A phenylalanine on a loop of the target, a VOC family protein from an unclassified Mesorhizobium, marked the site addressed by this 94-residue minibinder. Around it, strands and loops presented a valine, threonines and a mixture of glutamates and arginines. All structures and binding effects described here were computed, and none was measured.

The target sequence was: MTTVDRSLSTPPPLDGFLPPISQIAYVVDDLELAVLFWARHMRVGPFRVIPHIRFVESEYRGAFTEFDLSIALAWREGVEIELMQLHSKAPSIIDHATVSGGVHHVGMRTSNIINDERRLVAAGMRRLQRNVSTTGTETMFFEGPLGLVELIAVPEGSPHAERLKQAALTWDGNDPVLP

The starting binder, which served as the first template, was: SRFEGLLQQGLTPDERAKLREFFDHALRLYKGAKASIRAALADPGEAAANAEIGKLRKLLLKSMLRFLNRQLPSLSEDFKQAAVDALEEEQDKI

This is the structural model for those sequences.
Amino acid sequence: MTTVDRSLSTPPPLDGFLPPISQIAYVVDDLELAVLFWARHMRVGPFRVIPHIRFVESEYRGAFTEFDLSIALAWREGVEIELMQLHSKAPSIIDHATVSGGVHHVGMRTSNIINDERRLVAAGMRRLQRNVSTTGTETMFFEGPLGLVELIAVPEGSPHAERLKQAALTWDGNDPVLP
Amino acid sequence: SRFEGLLQQGLTPDERAKLREFFDHALRLYKGAKASIRAALADPGEAAANAEIGKLRKLLLKSMLRFLNRQLPSLSEDFKQAAVDALEEEQDKI
């Protein structure tokens, strides 16, 4: 039973399309070194670093799980680059990457995660991971024939995306991490 | 505790293990995140920190109910509410 909330009722019709893809994410062995590489050689920065994210809810393959993840985010002209370092051995979608530095997923910011989940499931994708952070950000990871897709629902009023975009516009290339 | 009493009320071993795992997770997370919020919002600290801790507290109670509904759907609504109340009681002690 992989599609829990939809098995017992006829859902309403879906209007519209998925939001644009706006994130590319990588799994890395060493977050600090990856940030330096992206800043120096890819000229992407500055990064907002969120060490050891706390999740109030975290499900992998339908079961509660705990995992320890640090991330770094930077904006580059319409795309957010996410670097991820897994610190734990517990099962999670993050372990689906087999080589450090490889692309793990593409992400979409959603204003209606319920409807966008339904759109991805209707397209034949399967939800494998769902998380809620301590700030209320909800994320869902879907597996499909062409890889992993993430839906990201940030609580209304969060300043982080705009702050990151503004930091990128004024960045001189020197300081890789936001203060 | 009320929670330990609930664990003895006719749960299968699998149900008991899932309930205990999530309950323990929620309390560990609340304690740690509460401390981090207080450290981060030190000035005018207590009012702002208390507001954020209040949001976290409510989020964890909602998350507990969502967990029960999704992972332990066979439990009665009265049992689910008692489990949420037990989590709130433990939050109040922290």

The binder met the site with its second and third helices. Helix 2 ran past target R54, F55, V56, F64 and E66, while helix 3 faced target V56, E57, E59 and T134. Each trial was built on, and compared with, the template, meaning the best design up to that point.

Trial 1 made E21Y, and the variant's predicted affinity sank below the template's. Binder E21, on helix 2, had rested against target F64. The tyrosine instead lay against target E66 and hydrogen-bonded to it, while binder H25 lost its packing with that glutamate and binder L29 lost touch with target F55. The new hydrogen bond apparently did not repay the disturbed packing, and E21 stayed.

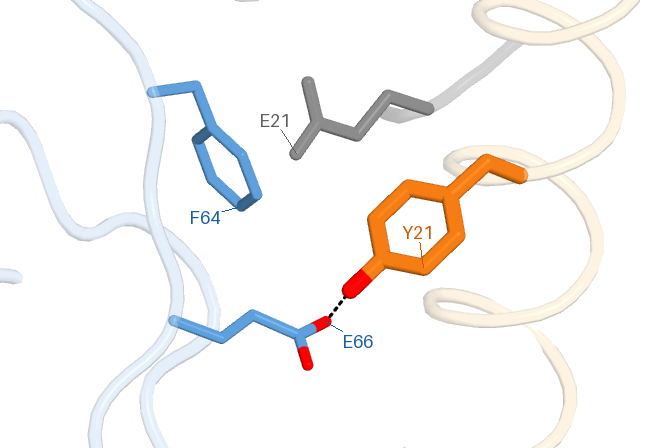
E21Y is shown beside target F64 and E66, with the old side chain in gray, the new one in orange and target residues in blue. These views use one predicted model apiece and draw its polar contacts as dashes; the description keeps to bonds found in a majority of the models.

In trial 2, the L60V variant was predicted to gain affinity for the target. The leucine on helix 3 had pressed against target V56, which the shorter valine only grazed, and binder S63 now settled against V56. Trimming the side chain may have let this part of the helix sit more comfortably on the target strand. L60V was carried into the template.

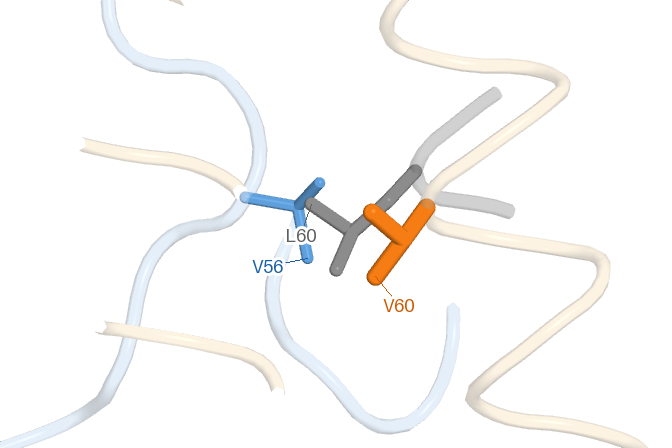
L60V is shown next to target V56.

After E21Y/F22Y/R66H in trial 3, the binder was expected to bind more loosely. On helix 2, Y21 again traded target F64 for E66, while Y22 kept the contact with F64 and added a hydrogen bond to the backbone of target V56. On helix 3, H66 still touched target E57, but a hydrogen bond replaced the arginine's salt bridge. Binder positions 66 and 70 no longer held positive charge near target R130, and binder Q71 lost its hydrogen bond to target E59. E21Y had been unfavorable alone, but the shares of the other mutations could not be separated, and none was kept.

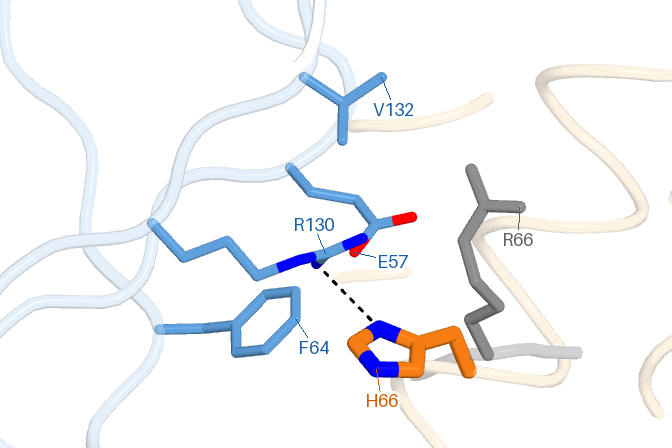
R66H is shown with target E57, F64, R130 and V132.

Introduced into the binder in trial 4, L59K gave a computed affinity that was severely compromised. Binder L59, on helix 3, had nestled against target V56 and T134. The lysine variant could not be placed reliably on the target, so its contacts were unknown. A plausible reading is that a spot lined by valine and threonine offered a charged amine little in return for the water it would have to shed.

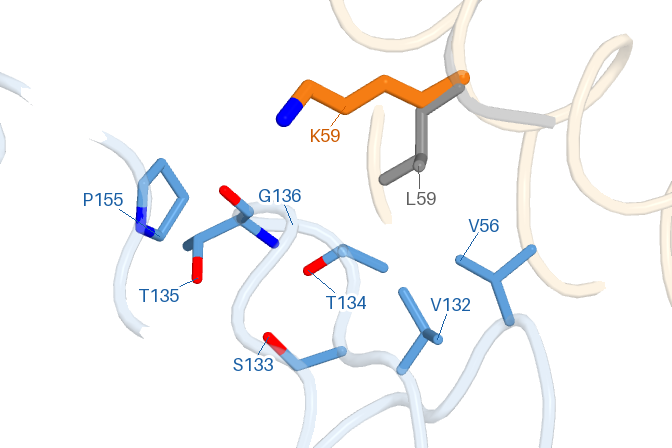
L59K is laid onto the template's pose, near target V56 and the stretch from V132 to G136.

For Q71K in trial 5, the prediction was that binding went down. Binder Q71, on helix 3, had hydrogen-bonded to target E59 and the backbone of target G62. Lysine kept the backbone bond and made a salt bridge with E59. On paper that looked a fair exchange, and the contacts did not explain the loss. The glutamine stayed.

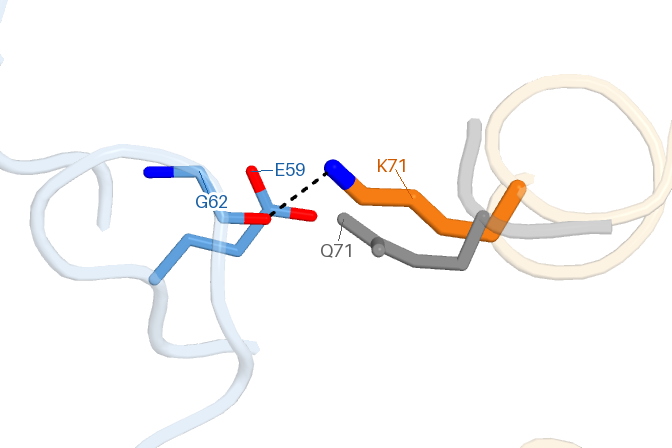
Q71K is shown with target E59 and G62.

Trial 6 made L59R, and the variant's modelled affinity fell far below the template's. The arginine lay along target T134, T135 and G136 and hydrogen-bonded to the backbone of both threonines. However, the leucine's contact with target V56 was gone, as was the packing of binder H25 on target E66. Together with the lysine result, this suggested that a long, positively charged side chain suited position 59 poorly, even when it found polar partners.

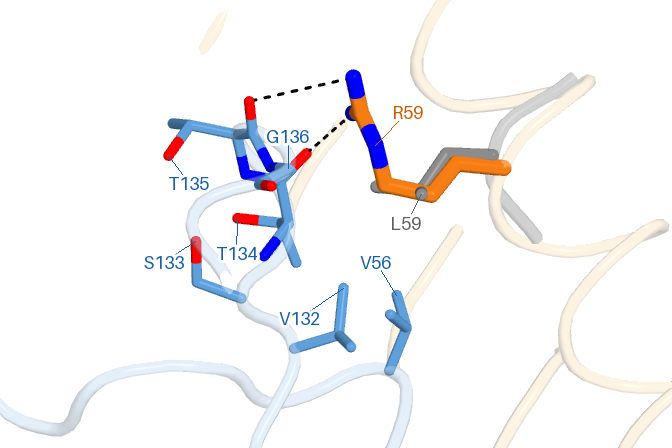
L59R is shown with target V56, T134, T135 and G136.

In trial 7, the H25L variant was predicted to lose a great deal of affinity. Binder H25, on helix 2, had hydrogen-bonded to the backbone of target F55 and V56 and to target E66, while lying against F64 and E66. No trustworthy arrangement of the complex emerged with leucine. An imidazole can both pack as a flat ring and make hydrogen bonds, whereas leucine offers only nonpolar bulk, so the target's polar groups were probably left without a partner.

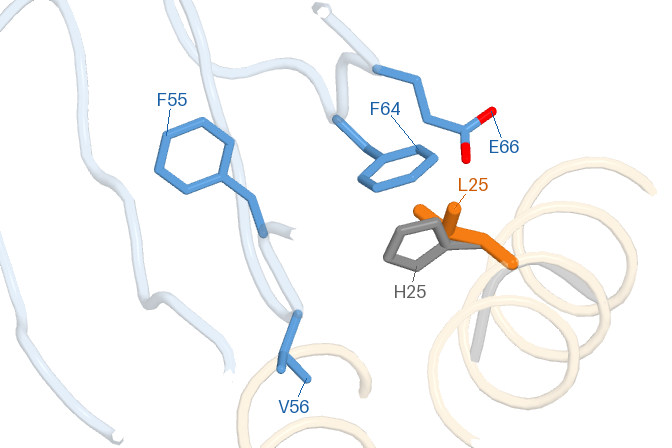
H25L is laid onto the template's pose, among target F55, V56, F64 and E66.

After L29Y/G32W/L59M in trial 8, the binder was expected to bind far more loosely. On helix 2, L29 had contacted target R54, F55, V56 and T134, and G32 had just brushed R54; on helix 3, L59 had met V56 and T134. The variant's position on the target was too uncertain to read contacts from. Large aromatic rings on neighboring turns may have crowded the interface, though no single mutation could be blamed. The template still carried only L60V.

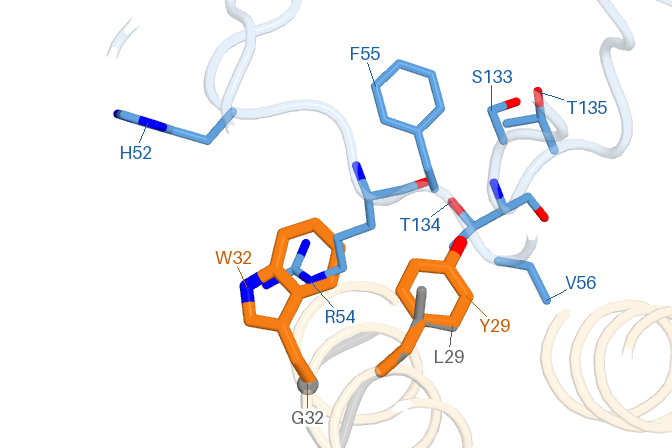
L29Y and G32W are laid onto the template's pose, near target R54, F55, V56 and T134.

Introduced in trial 9, F22I sharply reduced the predicted affinity. Binder F22, on helix 2, had leaned on target F64, and with isoleucine there was no dependable binding geometry. Isoleucine is also hydrophobic, but it is shorter and branches close to the backbone. The reach and flat face of an aromatic ring were probably what suited the target's phenylalanine.

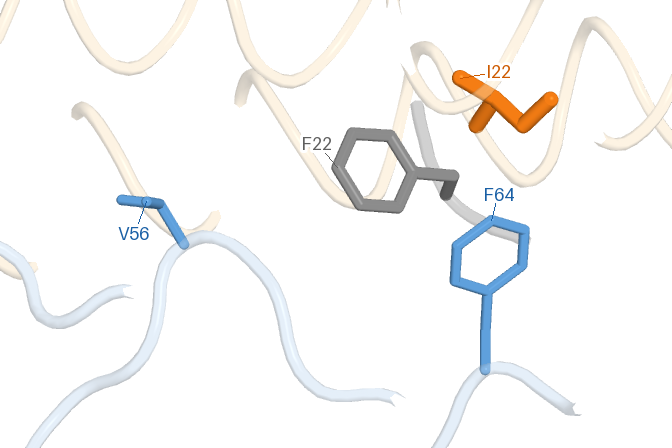
F22I is shown with target V56 and F64.

The computed call for A33G, in trial 10, was that binding dropped steeply. Binder A33, on helix 2, had made only glancing contact with target R54 and T134, and glycine made no lasting contact at all. Elsewhere, binder Q71 lost its hydrogen bond to target E59, and binder R70 was no longer near target R130. These small changes hardly accounted for so large an effect. Glycine may have destabilized the helix, or the alanine's methyl group may have filled a small but important space.

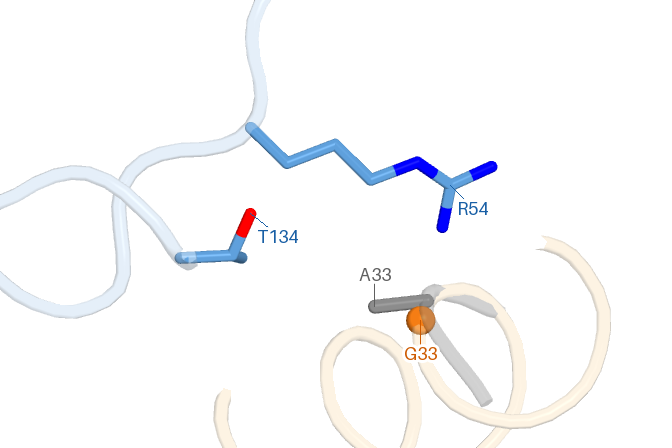
A33G is shown with target R54 and T134.

Trial 11 combined E21D/S36M/R70L, and the variant's predicted affinity sank far below the template's. On helix 2, E21 had touched target F64 and S36 had hydrogen-bonded to target R54. On helix 3, R70 had sat near the like charges of target R127 and R130. The variant found no convincing placement. Any relief from removing that repulsion was presumably outweighed by the remaining changes, but their individual costs were unresolved.

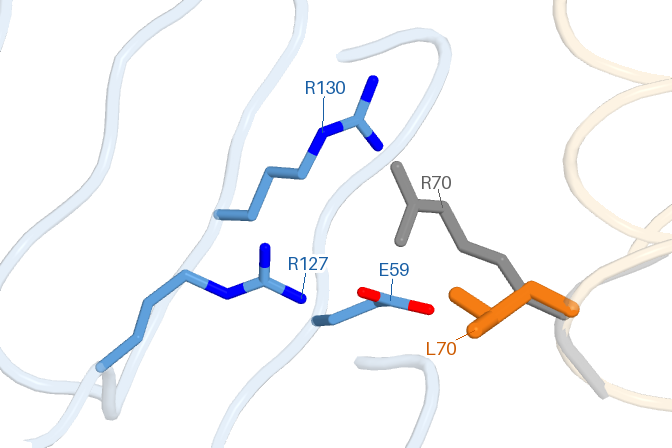
R70L is shown with target E59, R127 and R130.

In trial 12, the A47D variant was predicted to keep about the affinity of the template. Position 47 lay on helix 3 away from the interface, and neither side chain engaged the target. The hydrogen bond from binder Q71 to target E59 disappeared here too, which suggested that this bond mattered little by itself. A47D was not carried forward.

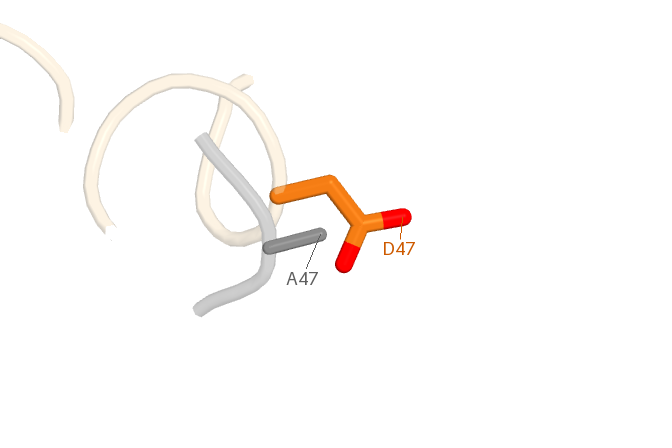
A47D is shown on the binder, with no target residue close enough to be drawn.

After L29V in trial 13, the binder was expected to bind more tightly. The valine on helix 2 kept the leucine's contacts with target F55 and V56 and gave up those with R54 and T134. Binder F67 regained the packing against target F64 seen in the starting design, and binder R70 no longer sat close to target R130. As at position 60, a smaller hydrophobic residue may have allowed the helices to seat better. L29V joined L60V in the template.

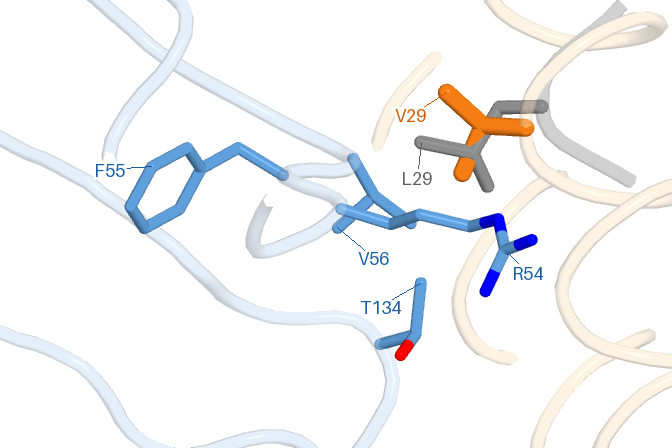
L29V is shown with target R54, F55, V56 and T134.

Introduced together in trial 14, A26Q/S36E/S63G gave an improved computed affinity. On helix 2, A26 had made no persistent contact, whereas glutamine reached target V56, lay against it and hydrogen-bonded to its backbone. Binder E36 replaced the serine's hydrogen bond to target R54 with a salt bridge. On helix 3, G63 only skimmed target V56 and E57, giving up the serine's packing on both and its hydrogen bond to E57.

There were other apparent costs: binder V29 came off target V56, binder L59 came off target T134, and binder E21 now lay near the like charge of target E66. The new polar contacts plausibly outweighed these, and glycine may have made room for the glutamine, but no variant isolated any of the three mutations. All of them entered the template.

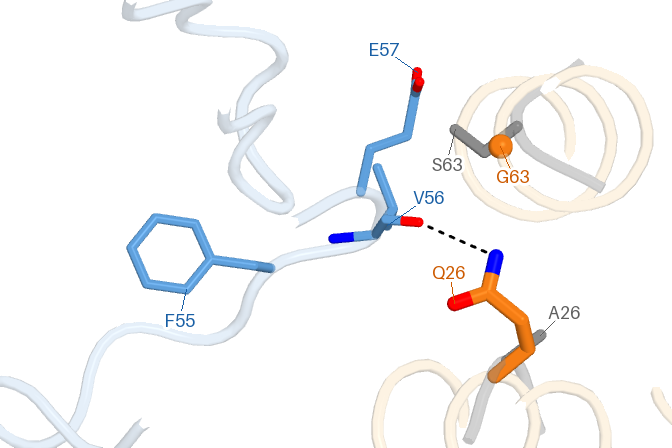
S63G and A26Q are shown with target F55, V56 and E57.

For G32E in trial 15, predicted binding was essentially flat. Where the glycine on helix 2 had scarcely reached target R54, glutamate lay against it and formed a salt bridge. That arginine already had a partner in binder E36, so another carboxylate may have added too little to offset its loss of hydration. The template kept G32.

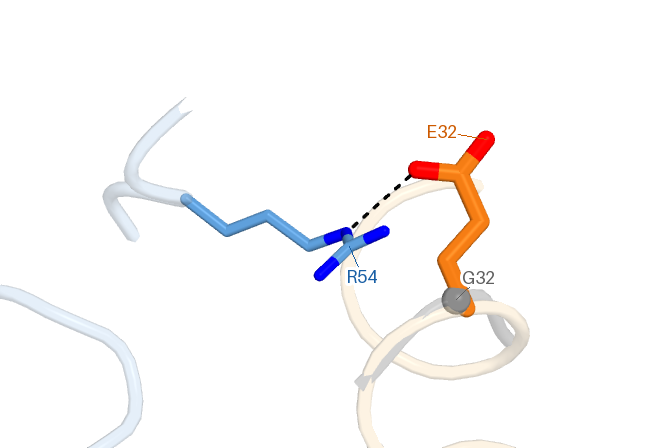
G32E is shown beside target R54.

Trial 16 made L56T, and the variant's modelled affinity stayed about level with the template's. Binder L56, on helix 3, had rested on target T134. Threonine preserved that contact and added a hydrogen bond to the T134 backbone. The polar gain may simply have balanced the smaller nonpolar surface, and the mutation was not kept.

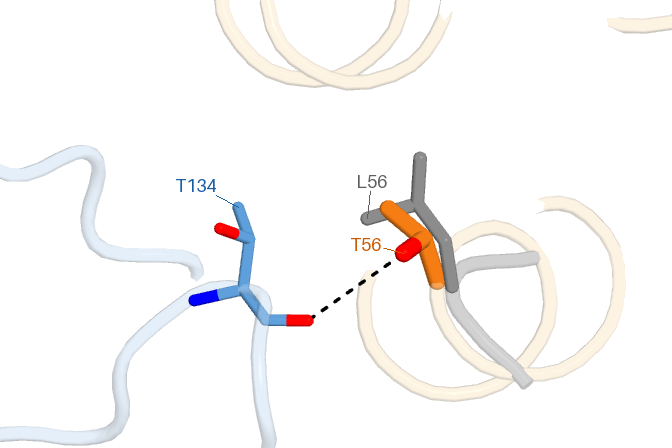
L56T is shown beside target T134.

The best design overall was the one from trial 14, carrying A26Q/L29V/S36E/L60V/S63G. Its predicted binding was far better than that of the starting design, and its interface was modelled with confidence.

Its sequence was: SRFEGLLQQGLTPDERAKLREFFDHQLRVYKGAKAEIRAALADPGEAAANAEIGKLRKLVLKGMLRFLNRQLPSLSEDFKQAAVDALEEEQDKI

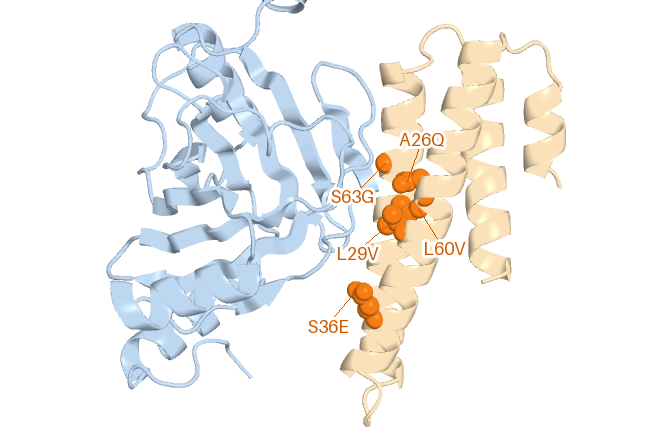
The whole final complex is shown with the target in pale blue, the binder in pale orange and the side chains that differ from the start as orange spheres.

Against this target, the predictions favored a binder that surrounded target F64 and hydrogen-bonded to the backbone at target F55 and V56. On helix 2, that meant an aromatic ring at 22, histidine at 25, glutamate rather than tyrosine at 21, and alanine at 33 against target T134. Glutamine at 26, glutamate at 36 facing target R54, and glycine at 63 were favored as a set. On helix 3, leucine was preferred at 59 and glutamine at 71, with F67 adding to the packing around target F64. Binder R28, R66 and R70 paired with target E66, E57 and E59, respectively, although none was tested alone.

The predictions also favored modest bulk near target V56, with valine ahead of leucine at binder positions 29 and 60, and they tolerated the single polar substitutions tried at 32, 47 and 56. They argued against positive charge at 59, aliphatic replacements at 22 or 25, glycine at 33, and the combination that put large rings at 29 and 32. An added hydrogen bond or salt bridge was no guarantee of better predicted binding, particularly when it came at the expense of existing packing.